The target is a DNA-binding transcriptional regulator of the ArsR family, from Alphaproteobacteria.

Target sequence: MELELAARQLEALGNLTRLRVYRTLARAGRDGLPVGALQQRIDVPASTLSHHLHRLIQTGLVAQERQATTLVCRAVDPAMNALIGFLAEGGHRKWSAGPGSVSA

Starting nanobody, numbered sequentially along the chain: EVKLVESGGGLVQPGGSLRLSCAASGFTFSTAIMAWYRQTPGKQRDLVADIQPGGSTHYGDSVKGRFTISRDNTKNTVYLQMNSLKPEDTAVYYCTALYYSSDGGGLAYLSWGQGTQVTVSS

Folding the sequences together gives this model.
Amino acid sequence: MELELAARQLEALGNLTRLRVYRTLARAGRDGLPVGALQQRIDVPASTLSHHLHRLIQTGLVAQERQATTLVCRAVDPAMNALIGFLAEGGHRKWSAGPGSVSA
Amino acid sequence: EVKLVESGGGLVQPGGSLRLSCAASGFTFSTAIMAWYRQTPGKQRDLVADIQPGGSTHYGDSVKGRFTISRDNTKNTVYLQMNSLKPEDTAVYYCTALYYSSDGGGLAYLSWGQGTQVTVSS
């Protein structure tokens, strides 16, 4: 994971509404939620939700899929796992691994 | 063109083992996050395991200790070793790739394979 990408992901999560959106989708599980159901749970105007979703989608933390006539939003767990691992690796590594690593 | 091709599925008795493979092309494999999902009929896809470019792994609770995800960057291939298989592991298993634009845009792409059937029954 690149430092710039991690910074963009953290910035995307560093907003109260976007954090609520992400957590709502993560709790909804593997299927995510139709965008209308998500809007009802977050209780913001559609244009506001669309803006926040766009920010999360560009970083890979959220994905949208069209299912018939419905847009379905979901949390992308592998992306969150990667961000968590990146943050932990930088401060707590005990051995050399990955790009630019030193000899062990 | 991104391509993910799963193989290694089949019929196995409870307690048995299978090894799934996913050959990948069309993106820079060594920097991608690779994952396995599974889906039973009429249900949604579940994350089974993921593996980061640096080799760190994550497993779903129902498969921890039984399944092992691994990758070979020289063969552009991700594997899922499945041990101690149970009837509830019966599903179609999908390989997925999460990769980002290499030109620094940070745009994320999520791609899916066509799936391979795993059936665990006596």

Every structure and binding outcome here was predicted by computation, and none was measured.

The D50H mutant was predicted to be a weaker binder than the starting design, which remained the running best. In CDR2, D50 had packed against target P78 and hydrogen-bonded to target N81. Histidine kept these contacts, but binder H58 lost its own bond to N81, suggesting that the ring disturbed its neighbour. New bonds from framework Q44 to target Q67 and R74 apparently did not compensate.

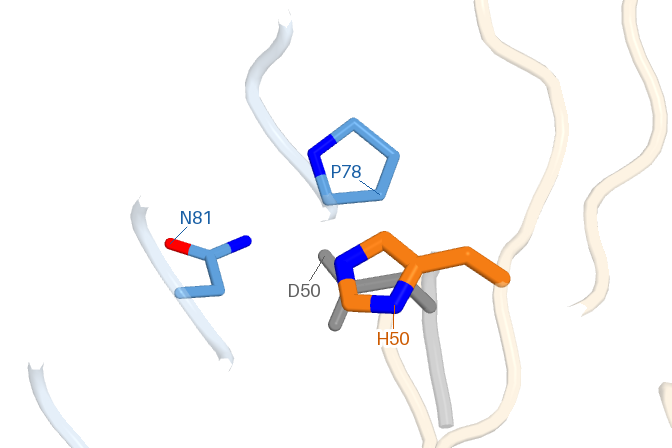
D50H beside target P78 and N81, with the old side chain gray, the new one orange and target residues blue. Only one of the repeated predictions is pictured each time, with dashes for its possible hydrogen bonds; only those that persist from model to model count as bonds in the text.

Incorporating A35L+Q52F sharply reduced predicted affinity. A35 in CDR1 had only grazed target P78, while Q52 in CDR2 had bonded to the backbone of target N81 and rested on A82. The mutant could not be placed reliably. Either larger side chain may have caused crowding, but their effects could not be separated.

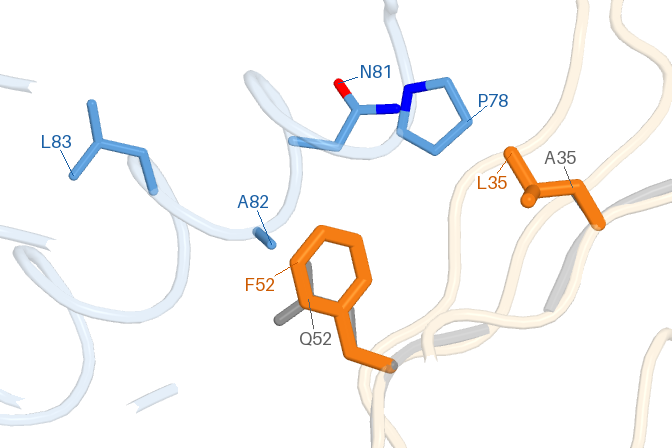
A35L+Q52F laid onto the earlier pose, near target P78, N81, A82 and L83.

In terms of predicted binding, D50K+G106D was a large step backward, with no dependable complex. Lysine reversed the charge beside target P78 and N81, while aspartate replaced a flexible CDR3 glycine that had brushed target R8, Q58 and T59. Either mutation could have been responsible.

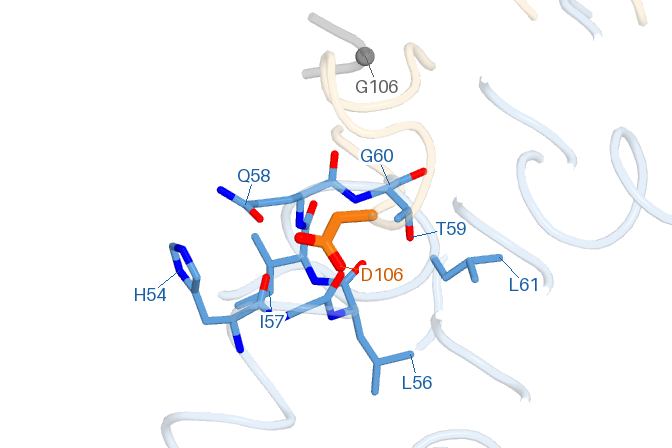
G106D laid onto the earlier pose, alongside target H54 through L61.

What Q52P did was boost predicted binding, making this mutant the running best. Proline gave up the hydrogen bond to the backbone of target N81 but stayed against A82, so that bond appeared dispensable. Proline may have stiffened CDR2 usefully, though the contacts alone did not explain the gain.

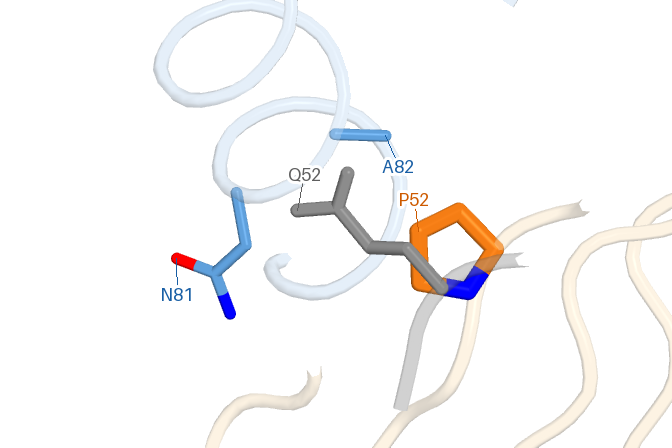
Q52P beside target N81 and A82.

The I33L mutant was a far weaker predicted binder than the running best. In CDR1, I33 had touched both P78 and A82 on a target helix. Leucine reached only P78, and binder P52 also lost A82. These side chains are equal in size, so the position of the branch probably mattered.

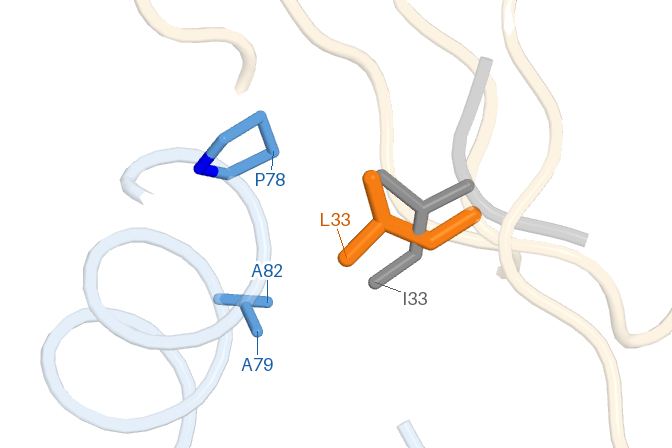
I33L with target P78, A79 and A82.

Incorporating D50G greatly lowered computed affinity and left no trustworthy binding arrangement. Glycine removed the side chain that had met target P78 and bonded to N81, and its flexibility may also have loosened CDR2.

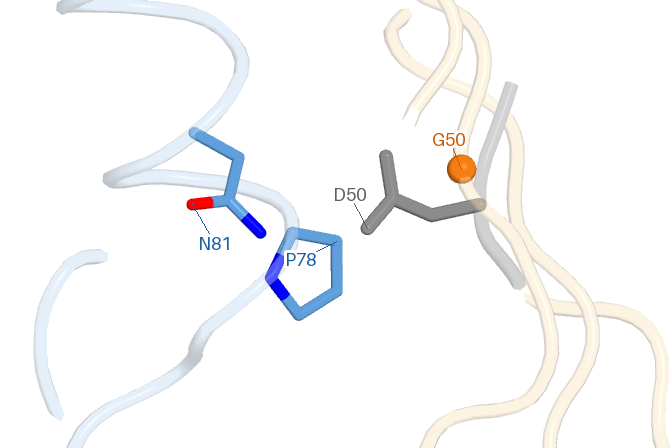
D50G beside target P78 and N81.

For modelled binding, Y109F was an improvement, and it joined Q52P in the running best. Neither tyrosine nor phenylalanine at this CDR3 position touched the target consistently, but the backbone of binder G106 gained a hydrogen bond to target R8. Removing the hydroxyl may have helped indirectly, by letting the loop settle differently.

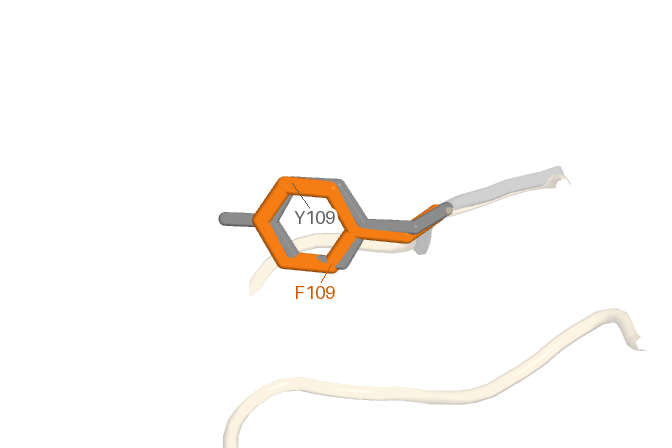
Y109F, with no target residue close enough to be drawn.

What H58Y+Y100A did was cut predicted binding severely. In CDR2, Y58 still lay against target N81 but lacked histidine's hydrogen bond to it. In CDR3, Y100 had packed against target L5 and T59 and bonded to the T59 backbone, whereas alanine made no lasting contact. This mutant alone could not apportion the damage.

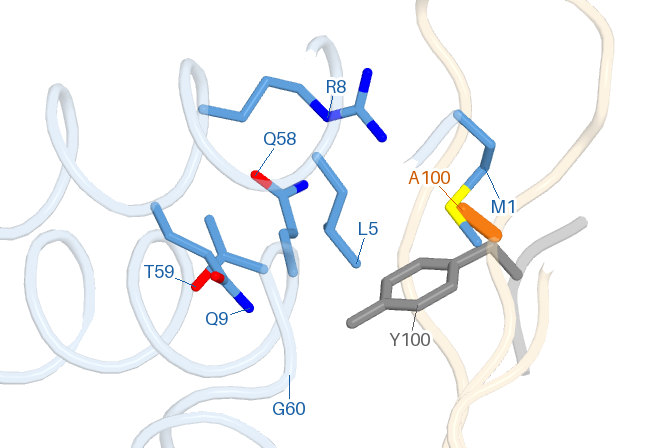
Y100A amid target residues including L5, R8, Q58 and T59.

The D50G+P53L mutant was predicted to bind far more weakly than the running best, and its placement was uncertain. It again removed the aspartate facing target P78 and N81, while P53 in CDR2 had made no regular target contact. D50G had been very costly alone, so P53L evidently offered no rescue, but its own effect remained unknown.

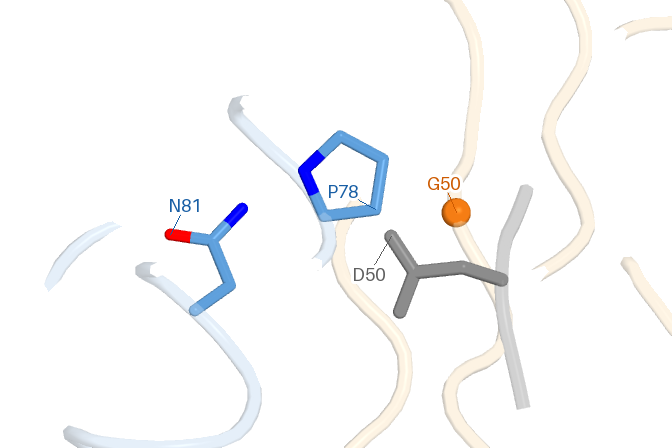
The D50G part of the pair, with target P78 and N81.

Incorporating I33V markedly reduced expected affinity. Valine still touched target P78 and A82, although binder G106 lost its backbone bond to target R8. The local contacts did not explain so large a drop. Together with I33L, it suggested that this site needed both the length and the branching of isoleucine.

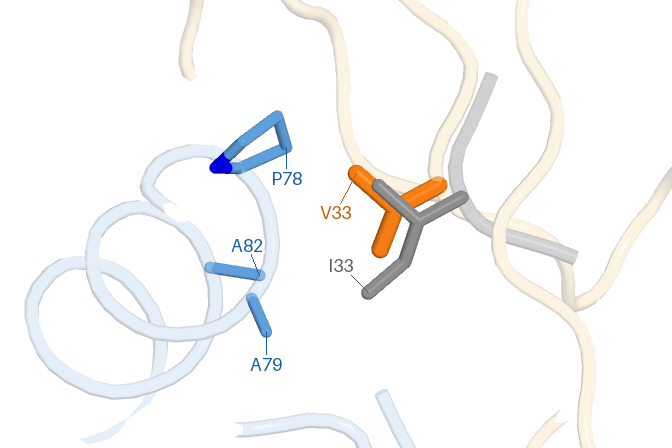
I33V with target P78, A79 and A82.

In terms of predicted binding, L98V was neither a clear gain nor a loss, and it was not kept. The shorter CDR3 side chain met target V76 instead of A79, and the binder shifted. Its I33 moved from target A82 to A79, and its Y100 gained packing and a backbone hydrogen bond at target Q58. Framework Y37 and D46 lost packing against target P78 and R30, respectively, so the exchanges may have cancelled out.

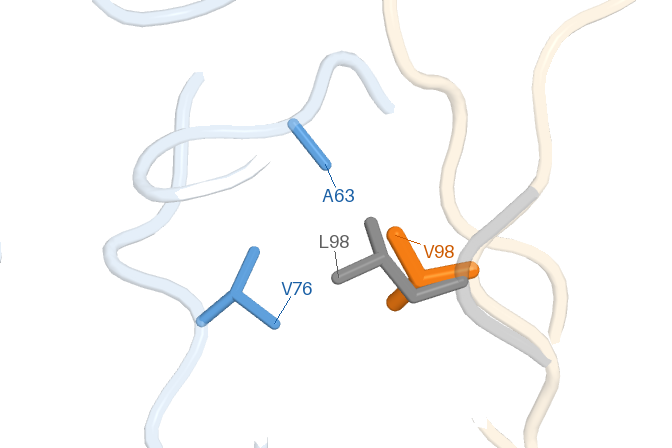
L98V near target A63 and V76, with the old binder laid onto the new pose.

What Y100F did was reduce predicted binding drastically, leaving no convincing complex. Phenylalanine kept the ring that had lain against target L5 and T59 but lacked the hydroxyl, the likely donor to the T59 backbone. That polar tip therefore seemed to be an important anchor for CDR3.

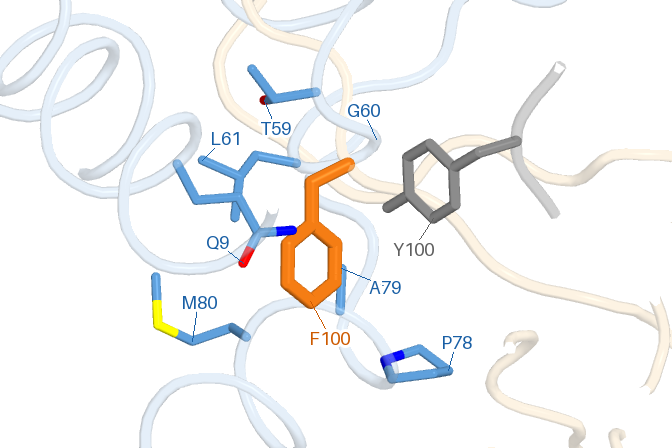
Y100F laid onto the earlier pose, near target residues including T59, G60 and L61.

The H58Y mutant was a much weaker binder in the prediction, even with Y100 intact. Tyrosine again touched target N81 without bonding to it. The binder shifted, separating its I33 from target A82, its Y37 from target P78 and its Q44 from target R30. The longer side chain probably could not put a polar atom where histidine had.

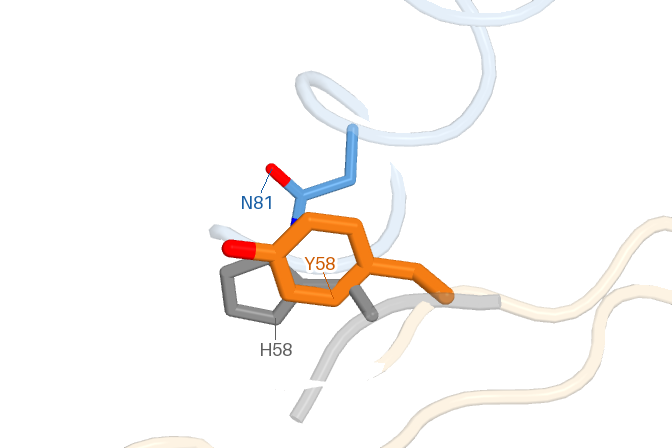
H58Y beside target N81.

Incorporating D50T caused a large fall in modelled affinity. Threonine packed against target P78 and N81 but lost the N81 hydrogen bond, and binder D46 no longer packed against target R30. A small polar residue was apparently not enough. Since histidine had kept the bond and still fared worse, aspartate's shape or charge probably counted too.

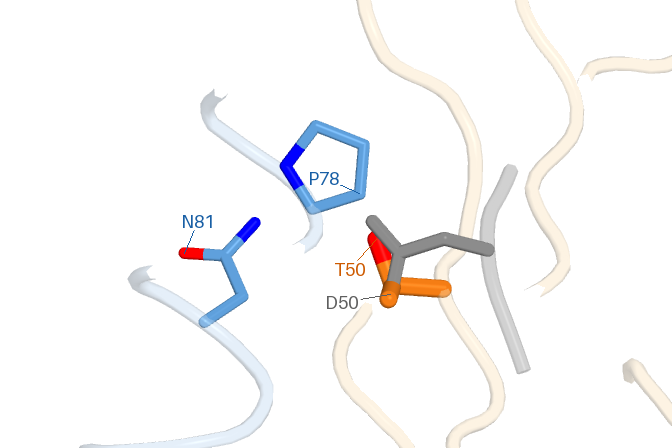
D50T beside target P78 and N81.

For predicted binding, P52Q+L98V was an improvement, and it became the running best. The restored Q52 kept contact with target A82 and bonded to the backbone of P78, rather than N81 as at the start. V98 again traded target A79 for V76, and the binder shifted. Its Y100 gained bonds to the backbones of target Q58 and G60, and its I33 moved from target A82 to A79, while some framework packing was lost. L98V alone had been neutral and glutamine had earlier trailed proline, so the two mutations seemed to depend on each other.

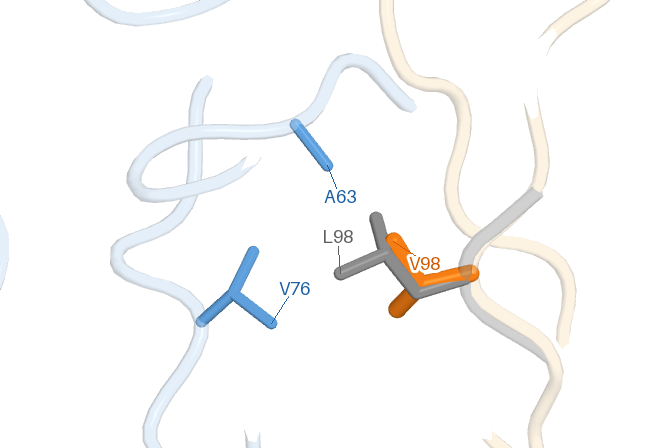
The L98V part of the pair near target A63 and V76, with the old binder laid onto the new pose.

What A108M did was weaken predicted binding substantially. In CDR3, A108 had rested on target A63 and made backbone-to-backbone hydrogen bonds with target I57 and Q64. Methionine added packing against I57 and G60 but lost the I57 bond, and binder Y100 lost its bond to target G60. The extra bulk probably pushed the loop away from the target backbone.

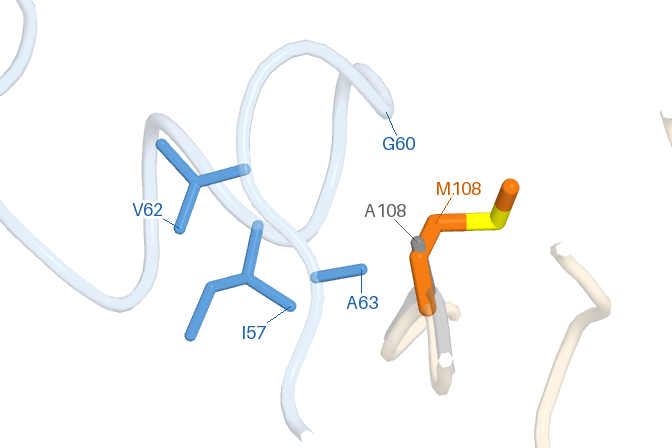
A108M with target I57, G60, V62 and A63.

The best design overall was the starting nanobody with L98V+Y109F, position 52 having returned to glutamine. It was predicted to bind far better than the start, with a confidently modelled interface.

Final sequence: EVKLVESGGGLVQPGGSLRLSCAASGFTFSTAIMAWYRQTPGKQRDLVADIQPGGSTHYGDSVKGRFTISRDNTKNTVYLQMNSLKPEDTAVYYCTAVYYSSDGGGLAFLSWGQGTQVTVSS

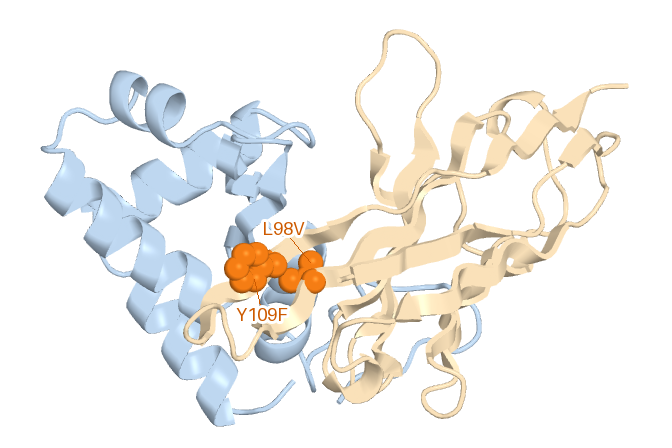
The whole final complex, with the target pale blue, the binder pale orange and the side chains changed by L98V+Y109F as orange spheres.

Against this target, the predictions favored a close fit to the helix bearing P78, A79, N81 and A82. On the binder, that meant isoleucine at 33, aspartate at 50 and a hydrogen-bonding histidine at 58, although D50 retained only its packing against target P78 in the final complex. Valine at 98, against target V76, did best when paired with glutamine at 52.

In CDR3, the predictions favored tyrosine at 100 for bonding to the target backbone from Q58 to G60, a small alanine at 108, and phenylalanine at 109, which ended up against target Q64. Binder L107 covered target H54, I57 and Q58, and the backbone of binder L110 paired with target Q64. Framework residues added contacts with target R30, E65 and P78. The changes to avoid were reshaping I33, replacing D50, removing the Y100 hydroxyl, and adding bulk at binder positions 58 or 108 at the cost of hydrogen bonds.